The target was a replication initiation protein from Gammaproteobacteria.

Target sequence: MQPYLVHLNQRFTTYELKRIADLTSTHSIRLFELLQQFRSTGFYRVSVAEFRELLELGPSYERYSNLKLKVIDPAIAELREKSGLLVELKTEKKGRAINRLTFTFRDDDQMK

Starting antibody Fv, with each chain numbered sequentially: VH: EVQLVQSGAEVKKPGASVKVSCKASGYTITDDDMYWVRQAPGQGLEWIGEIDPENGSTNFNEKFKSRATLTVDTSTSTAYLELSSLRSEDTAVYYCARDSKDSYWGQGTLVTVSS VL: DIQMTQSPSSLSASVGDRVTITCKASQNTDGALAWFQQKPGKAPKGLIRSYYSLQSGVPSRFSGSGSGTDFTLTISSLQPEDFATYYCQQLDNDSMTFGQGTKVEIK

Co-folded model of the target and the binder:
């Protein structure tokens, strides 16, 4: 599971490759690739800890507000603008800390 | 209403230190990082550094790392920038800013360094 | 070091004009890009965050776009209150870098 971003199958269609061609941030590319693994459901739930590992953030963006402001929000914005992927995020807390992320997403049919 | 209110203007001699305060209201100061920027007269914006108010962790522009100290007193909701070994080129308006979805800036503090 | 280069450094335009300001990063980076407006004697005001996202209370005549290392702030119909200096800012985990600014003067 952990290395699948490194070993992500390059079975993206020409359409999917076009959708990532102009992305500026590697965070946006990684999020697109991650969500496309769940394209059939349009739903992806992951712990914050696992999400950080999958995006290979290391010690960066430790505080959730920084993770959201500097990684997640820009990636979602870029996917909407460049890839035609509409993404919504919901969070869940364990105690005082945000512990789990739920992404729901769909293609923007207006961008065809 | 979110506000960042900074301390008043300072006049210092070369070699002195200055400590600028930034009092936050309208939000919990530990919600977001605080960063500091300066602007010399007629010049652009220059980042100094940032602080996570919850744990005190800091990150600095290398230019300032040896002379700048950032702190936060959460009991008074006040952030501080201290800059030591002042030189004339440190004359600038100093701003605090909240690193959040909508940006909020203090009104600025003019620090003048002259003999 | 990553540099953010804005162009033009200054411009003059009439009310109603479409104004375009560009910001170029010296290399690709994973940092988010923001745009700020600063009027004389005042603190900067945030306009756009996350490349494209308007901040609260910012008029819809402002928009952001970008591709690769090239980013653009557009004012679709310049208003008298838009006389200001505009800065791009790149946000990275460990640093912030501002462009040198673009001064917009209204004829």
């Amino acid at each position: 599971m952990q290395p699948y971003l490194v070993h992500l199958n390059q079975r993206f269609t020409t359409y999917e490759l076009k959708r990532i061609a102009d992305l500026t941030s590697t965070h946006s590319i990684r999020l697109f690739e991650l969500l496309q693994q769940f394209r059939s459901t349009g739903f992806y739930r992951v712990s914050v800890a696992e999400f950080r590992e999958l995006l290979e953030l290391g010690p960066s963006y430790e505080r959730y507000s920084n993770l959201k402001l500097k990684v997640i929000d820009p990636a979602i914005a870029e996917l909407r603008e460049k890839s035609g992927l509409l993404v919504e995020l919901k969070t869940e807390k364990k105690g005082r800390a945000i512990n789990r992320l739920t992404f729901t997403f769909r293609d923007d049919d207006q961008m065809k | 209403e979110v506000q960042l209110v900074q301390s008043g203007a300072e006049v210092k001699k070369p070699g002195a230190s200055v400590k600028v305060s930034c009092k936050a209201s309208g939000y919990t100061i530990t919600d977001d990082d605080m960063y500091w920027v300066r602007q010399a007269p007629g010049q652009g914006l220059e980042w100094i550094g940032e602080i996570d108010p919850e744990n005190g962790s800091t990150n600095f522009n290398e230019k300032f790392k040896s002379r700048a100290t950032l702190t936060v007193d959460t009991s008074t909701s006040t952030a501080y920038l201290e800059l030591s070994s002042l030189r004339s080129e440190d004359t600038a308006v100093y701003y605090c800013a909240r690193d959040s979805k909508d940006s909020y800036w203090g009104q600025g503090t003019l620090v003048t360094v002259s003999s | 070091d990553i540099q953010m280069t804005q162009s033009p450094s200054s411009l003059s335009a009439s009310v109603g004009d479409r104004v375009t300001i560009t910001c170029k990063a010296s290399q690709n980076t994973d940092g988010a890009l923001a745009w700020f407006q600063q009027k004389p004697g005042k603190a900067p005001k945030g306009l756009i965050r996350s490349y494209y996202s308007l901040q609260s209370g910012v008029p819809s005549r402002f928009s952001g776009s970008g591709s690769g290392t090239d980013f653009t702030l557009t004012i679709s119909s310049l208003q008298p209150e838009d006389f200001a200096t505009y800065y791009c800012q790149q946000l990275d985990n460990d640093s912030m870098t501002f462009g040198q600014g673009t001064k917009v003067e209204i004829k």

All structures and binding effects described here were computed, and only experiments could confirm them.

## Round 1: H:D33Y

The heavy-chain mutation H:D33Y made predicted binding weaker than in the starting design, the first incumbent. In CDR-H1, the aspartate had formed a salt bridge with the target's R63 and a hydrogen bond to its N66. With tyrosine, no reliable binding arrangement emerged. A bulky, neutral ring probably could not replace a compact negative charge beside an arginine.

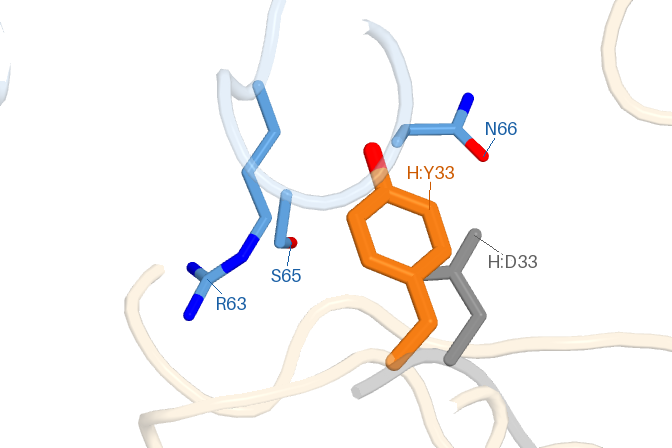
H:D33Y near R63, S65 and N66, with the old side chain in gray, the new one in orange and target residues in blue. Each close-up shows one of several predicted models, with close polar atoms joined by dashes; the description keeps to bonds found in a majority of the models.

## Round 2: L:Y51R

The light-chain mutation L:Y51R also underperformed in silico. This CDR-L2 tyrosine had rested against the target's P74, whereas the arginine variant could not be placed with confidence. Aromatic rings often pair well with proline, and a flexible, charged side chain may have been a poor substitute.

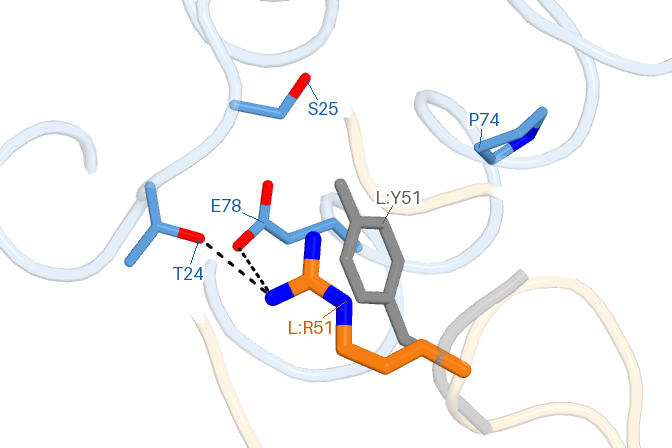
L:Y51R with target residues T24, S25, P74 and E78.

## Round 3: H:S100E

With H:S100E, the antibody was predicted to bind worse. The CDR-H3 serine had only grazed the target's L69, and the variant's placement was uncertain. So faint a contact explained little, though a larger, charged group may have been hard to accommodate beside a leucine.

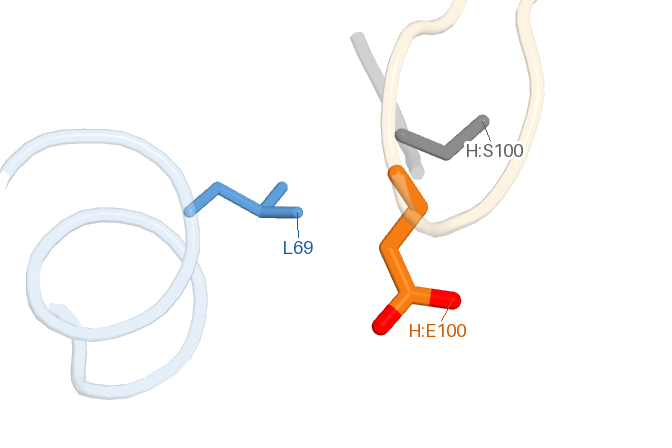
H:S100E, overlaid on the earlier complex, beside target L69.

## Round 4: H:D31N

H:D31N gave a poorer predicted binder. This CDR-H1 residue had hydrogen-bonded to the target's R63 through its backbone, which asparagine could in principle also do, yet the variant had no dependable modelled position. Since the two side chains are similar in shape, the loss of negative charge near R63 was a plausible cause.

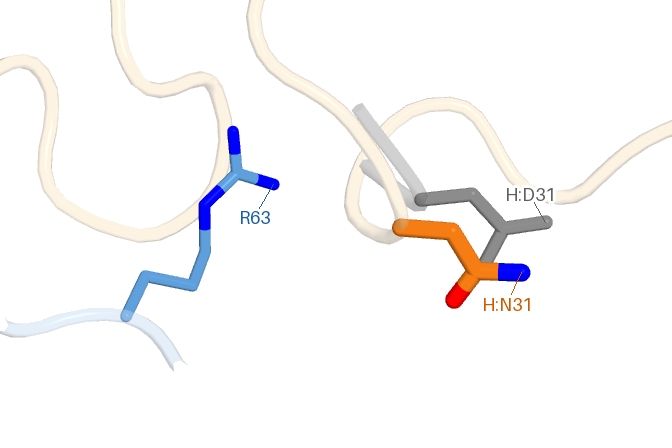
H:D31N beside target R63.

## Round 5: H:N55K + L:D92H

Predicted binding was much stronger with H:N55K + L:D92H, and this variant became the incumbent. In CDR-H2, H:N55 had made no consistent contact, while the lysine just reached the target's E62. In CDR-L3, both aspartate and histidine only brushed the target's Y61.

Elsewhere, L:Y51 gained contact with the target's E78, L:L91 settled against K70, and L:N93 added a hydrogen bond to Y61. The pair may have improved the charge balance and helped the light chain seat itself, but neither mutation was tried alone, so neither could take the credit.

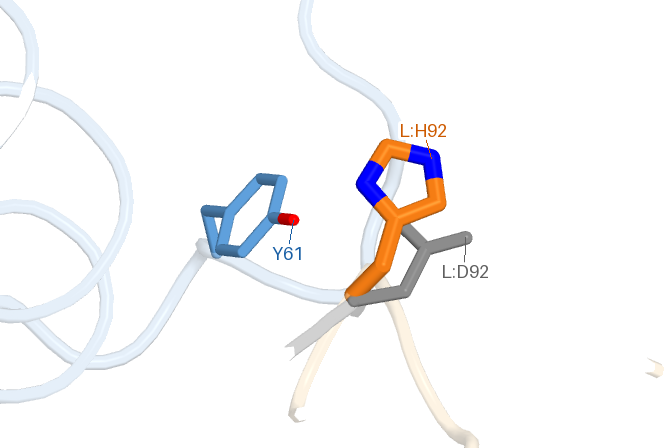
L:D92H beside target Y61.

## Round 6: H:E54V

H:E54V left predicted binding about the same and was not kept. Glutamate and valine at this CDR-H2 position both made only glancing contact with the target's R63, although H:D52 gained some packing against that arginine. This peripheral charge appeared dispensable, so not every acid near R63 mattered equally.

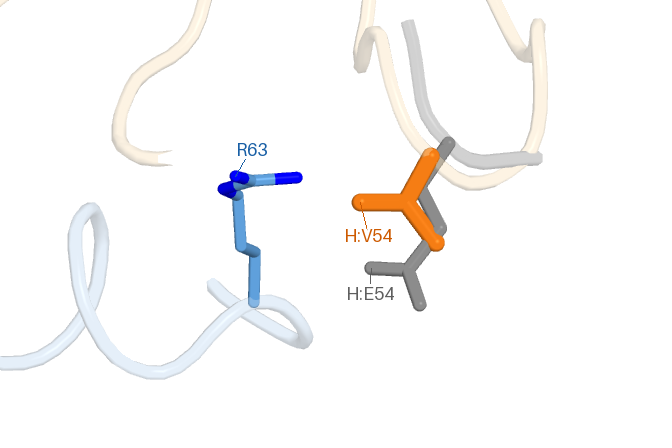
H:E54V beside target R63.

## Round 7: L:R49G

L:R49G was predicted to destabilize the complex severely. This framework arginine had leaned on the target's L69, while holding its positive charge close to that of K70. Glycine removed the potential repulsion, but no convincing complex resulted. The long side chain's packing, or its support of the adjoining CDR-L2, probably outweighed any electrostatic cost.

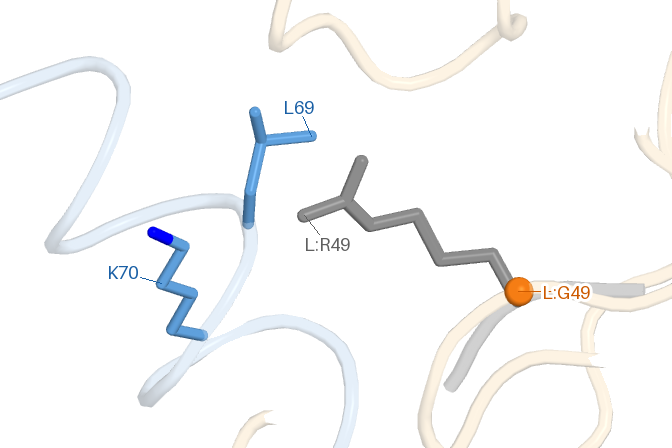
L:R49G, overlaid on the earlier complex, near target L69 and K70.

## Round 8: L:Y51H

The L:Y51H variant was predicted to bind far worse. In the incumbent, the tyrosine lay against the target's E78, whereas histidine managed only a marginal contact with P74. Having a ring was apparently not enough. Together with the arginine result, this suggested that the site favored tyrosine's particular reach and broad aromatic face.

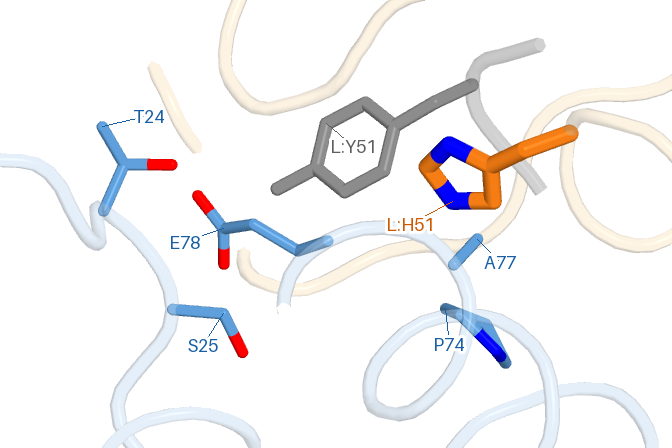
L:Y51H with target residues including P74, A77 and E78.

## Round 9: L:S50D + L:N93L

Combining L:S50D + L:N93L produced a much poorer predicted binder. L:S50 in CDR-L2 had sat against the target's P74, and L:N93 in CDR-L3 had hydrogen-bonded to Y61 through both backbone and side chain. The variant's position on the target was unresolved. Aspartate may have been repelled by the target's nearby D73, and leucine has no side-chain hydrogen-bonding groups, but these effects could not be separated.

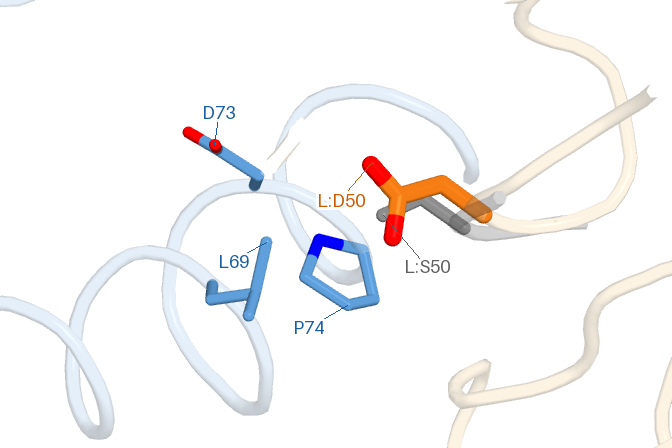
L:S50D near target L69, D73 and P74.

## Round 10: L:D30W

L:D30W underperformed by a wide margin in silico. The CDR-L1 aspartate had nestled against the target's S25 and H27, hydrogen-bonding to both the backbone and side chain of T26. With tryptophan, no trustworthy arrangement was found. The large indole could not accept those bonds and probably crowded a snug polar site.

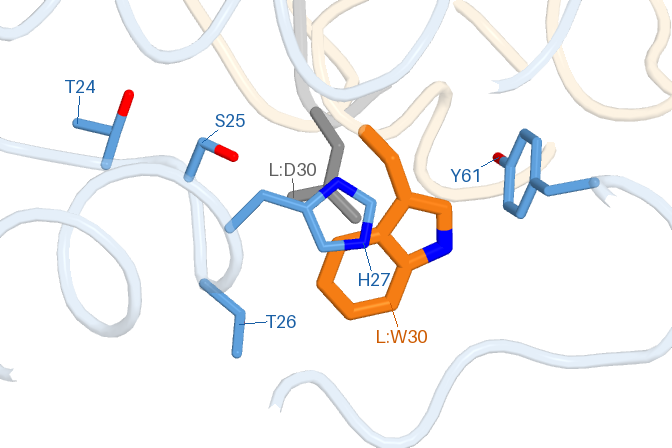
L:D30W with target T24, S25, T26, H27 and Y61.

## Round 11: L:D30S

Predicted binding was also much weaker with L:D30S. Serine retained contact with the target's H27 and formed a backbone hydrogen bond to S25, but the bonds to T26 disappeared. Added packing of H:D52 on R63 did not compensate.

Because a small residue fared badly too, bulk alone could not explain the results at this position. T26 lies at the start of a helix, where exposed backbone NH groups often welcome a carboxylate, and neither replacement supplied one.

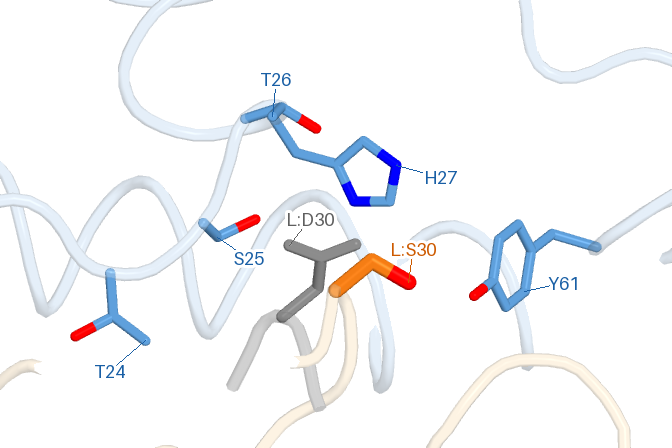
L:D30S with target residues including S25, T26 and H27.

## Round 12: L:D94S

L:D94S made no appreciable difference in silico, so the incumbent stayed. The CDR-L3 aspartate had pressed against the target's S60, which serine scarcely reached, and L:Y51 lost its contact with E78. These losses carried no clear predicted cost, suggesting that aspartate was not essential here.

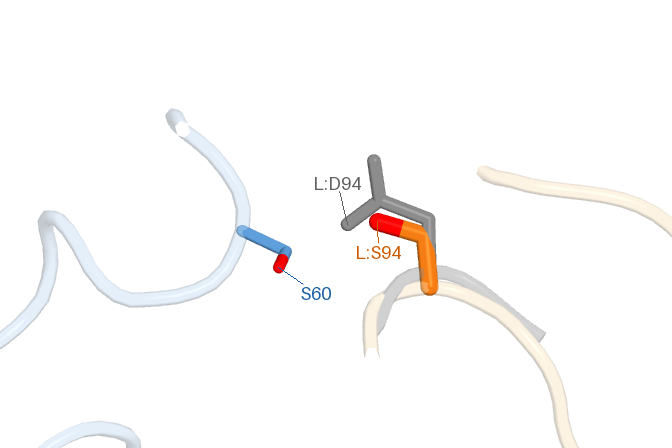
L:D94S beside target S60.

## Round 13: L:Y52I

L:Y52I was a better predicted binder and became the new incumbent. The CDR-L2 tyrosine had covered the target's A77 and E81, while isoleucine touched only E81. However, neighboring L:Y51 gained a hydrogen bond to E81, and L:D30 gained one to S25. The smaller side chain may have let the surrounding residues settle more favorably, a benefit that its own contacts would not reveal.

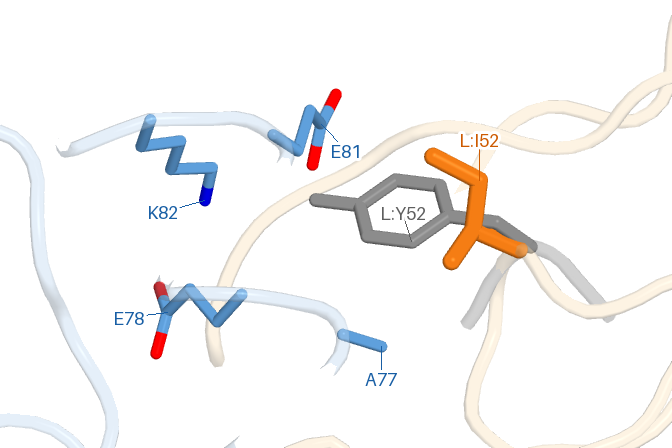
L:Y52I with target A77, E78, E81 and K82.

## Round 14: H:D52L

With H:D52L, predicted binding became far weaker. The CDR-H2 aspartate had formed a salt bridge with the target's R63, but leucine hardly met that residue. As the two side chains are of broadly similar size, the lost charge pairing was the likeliest explanation. This contrasted with nearby H:E54, which had made no such bridge and was replaceable.

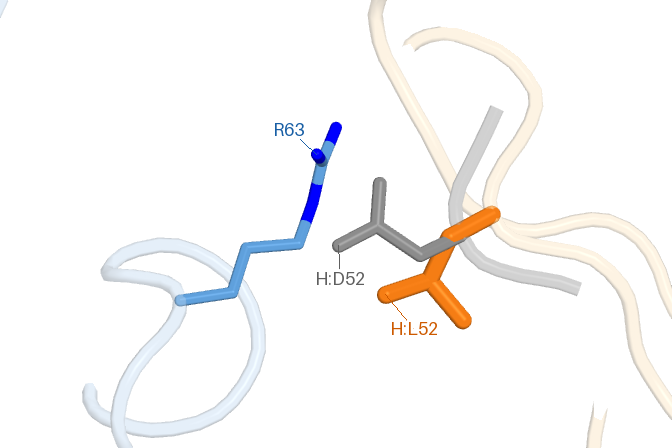
H:D52L beside target R63.

## Round 15: L:Y51E

L:Y51E was predicted to destabilize the complex. By now the tyrosine lay along the target's E78 and hydrogen-bonded to that residue's backbone and to E81. Glutamate kept no lasting contact. Elsewhere, L:I52 picked up A77, L:D30 switched to bonding S25 through its own backbone, and L:S67 lost touch with T24.

Repulsion from the target's glutamates may have contributed. Since arginine and histidine had also lost ground, though, the common thread was probably the absence of tyrosine's shape and chemistry.

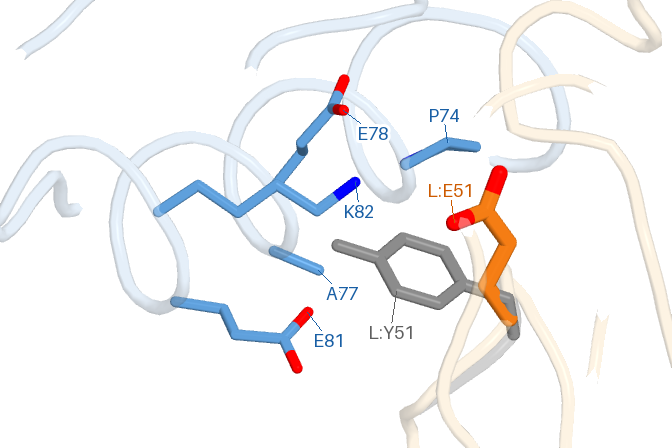
L:Y51E with target residues including A77, E78 and E81.

## Round 16: L:N93D

The L:N93D variant was predicted to bind about as well as the incumbent and was not adopted. Aspartate kept the backbone hydrogen bond to the target's Y61, while the side-chain bond moved from Y61 to S60. One polar contact seemed to substitute for another, so this position accepted either an amide or an acid of similar size.

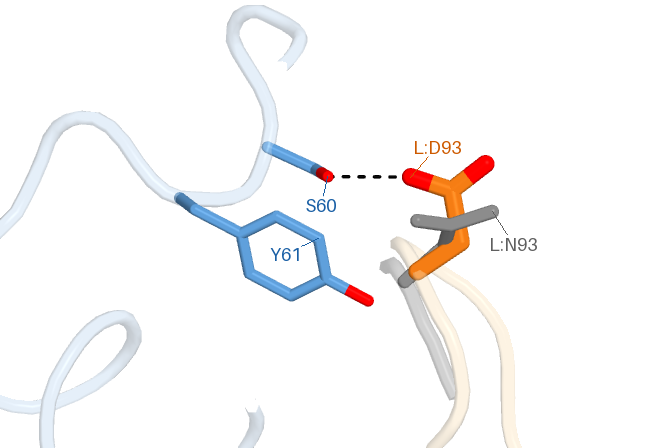
L:N93D near target S60 and Y61.

## Round 17: L:G31M

L:G31M outperformed the incumbent in silico and replaced it. The CDR-L1 glycine had made only a faint contact with the target's P74, whereas methionine reached across to T24 and E78. Its flexible, nonpolar side chain probably filled spare room between those two parts of the target. That apparently outweighed the loss of L:D30's hydrogen bond to S25 and L:S67's contact with T24.

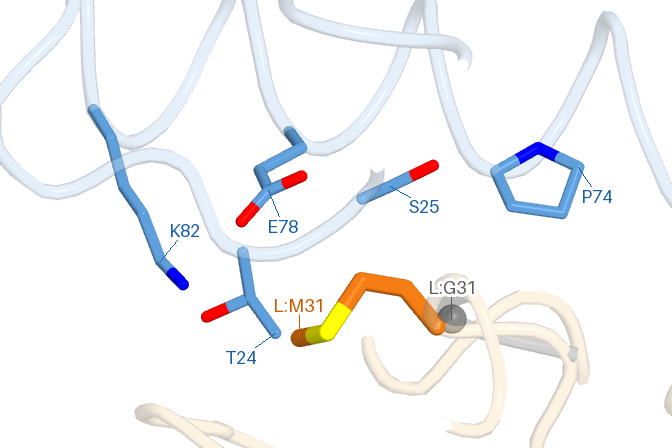
L:G31M with target residues including T24, P74 and E78.

## Round 18: L:S50R

L:S50R was predicted to bind far worse, and the incumbent stood. Like serine, arginine touched the target's P74, and it added packing and a salt bridge with D73. Meanwhile, L:M31 lost contact with T24 and L:R49 with L69. The long side chain may have disturbed its neighbors, costing more than the salt bridge returned. The earlier aspartate result was also compatible with a preference for a small, neutral residue, though it came with a second mutation.

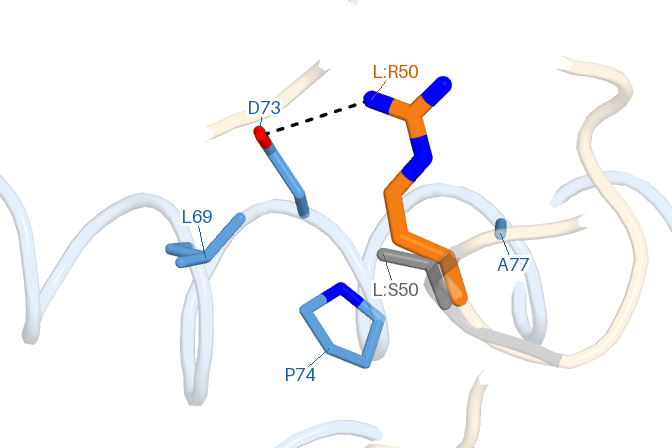
L:S50R with target L69, D73, P74 and A77.

## The final design

The best design was the incumbent from round 17, carrying H:N55K + L:G31M + L:Y52I + L:D92H. Its predicted binding was much stronger than that of the starting antibody, and its interface was modelled with confidence.

Final sequence: VH: EVQLVQSGAEVKKPGASVKVSCKASGYTITDDDMYWVRQAPGQGLEWIGEIDPEKGSTNFNEKFKSRATLTVDTSTSTAYLELSSLRSEDTAVYYCARDSKDSYWGQGTLVTVSS VL: DIQMTQSPSSLSASVGDRVTITCKASQNTDMALAWFQQKPGKAPKGLIRSYISLQSGVPSRFSGSGSGTDFTLTISSLQPEDFATYYCQQLHNDSMTFGQGTKVEIK

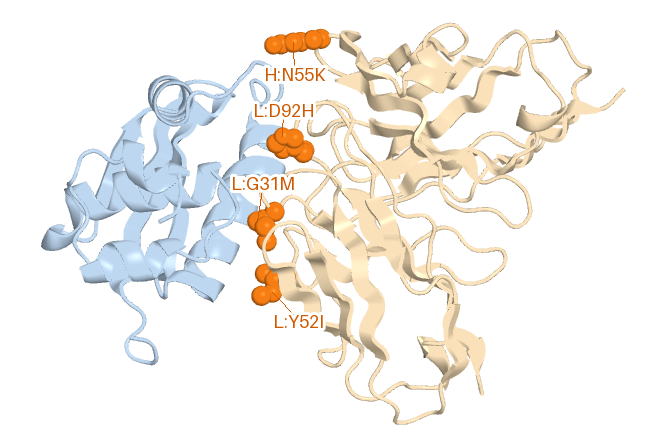
The whole final complex, with the target in pale blue, the binder in pale orange and side chains that differ from the start as orange spheres.

## What the predictions favored

On the heavy chain, the predictions favored short acidic side chains around the target's R63. H:D33 and H:D52 formed salt bridges with it, and even the conservative replacement of H:D31 was unfavorable. In the final model, H:D99 also paired with the target's K70 and H:K55 with E62, although neither contribution was tested alone.

On the light chain, they favored a carboxylate at L:30 to hydrogen-bond with the target's T26, and methionine over glycine at L:31 to span T24 and E78. Along the target surface from L69 to E81, the preferred residues were a long arginine at L:49, a small serine at L:50, tyrosine at L:51 and the more compact isoleucine at L:52. Beside the target's S60 and Y61, either asparagine or aspartate served at L:93, while L:94 tolerated serine and peripheral H:54 tolerated valine.

The changes to avoid were removing the key aspartates, replacing L:Y51, stripping away the L:R49 side chain, and putting larger, charged residues at L:50 or H:100. Overall, the predictions favored preserving the polar anchors and refining the packing around them, with each new contact weighed against what it cost its neighbors.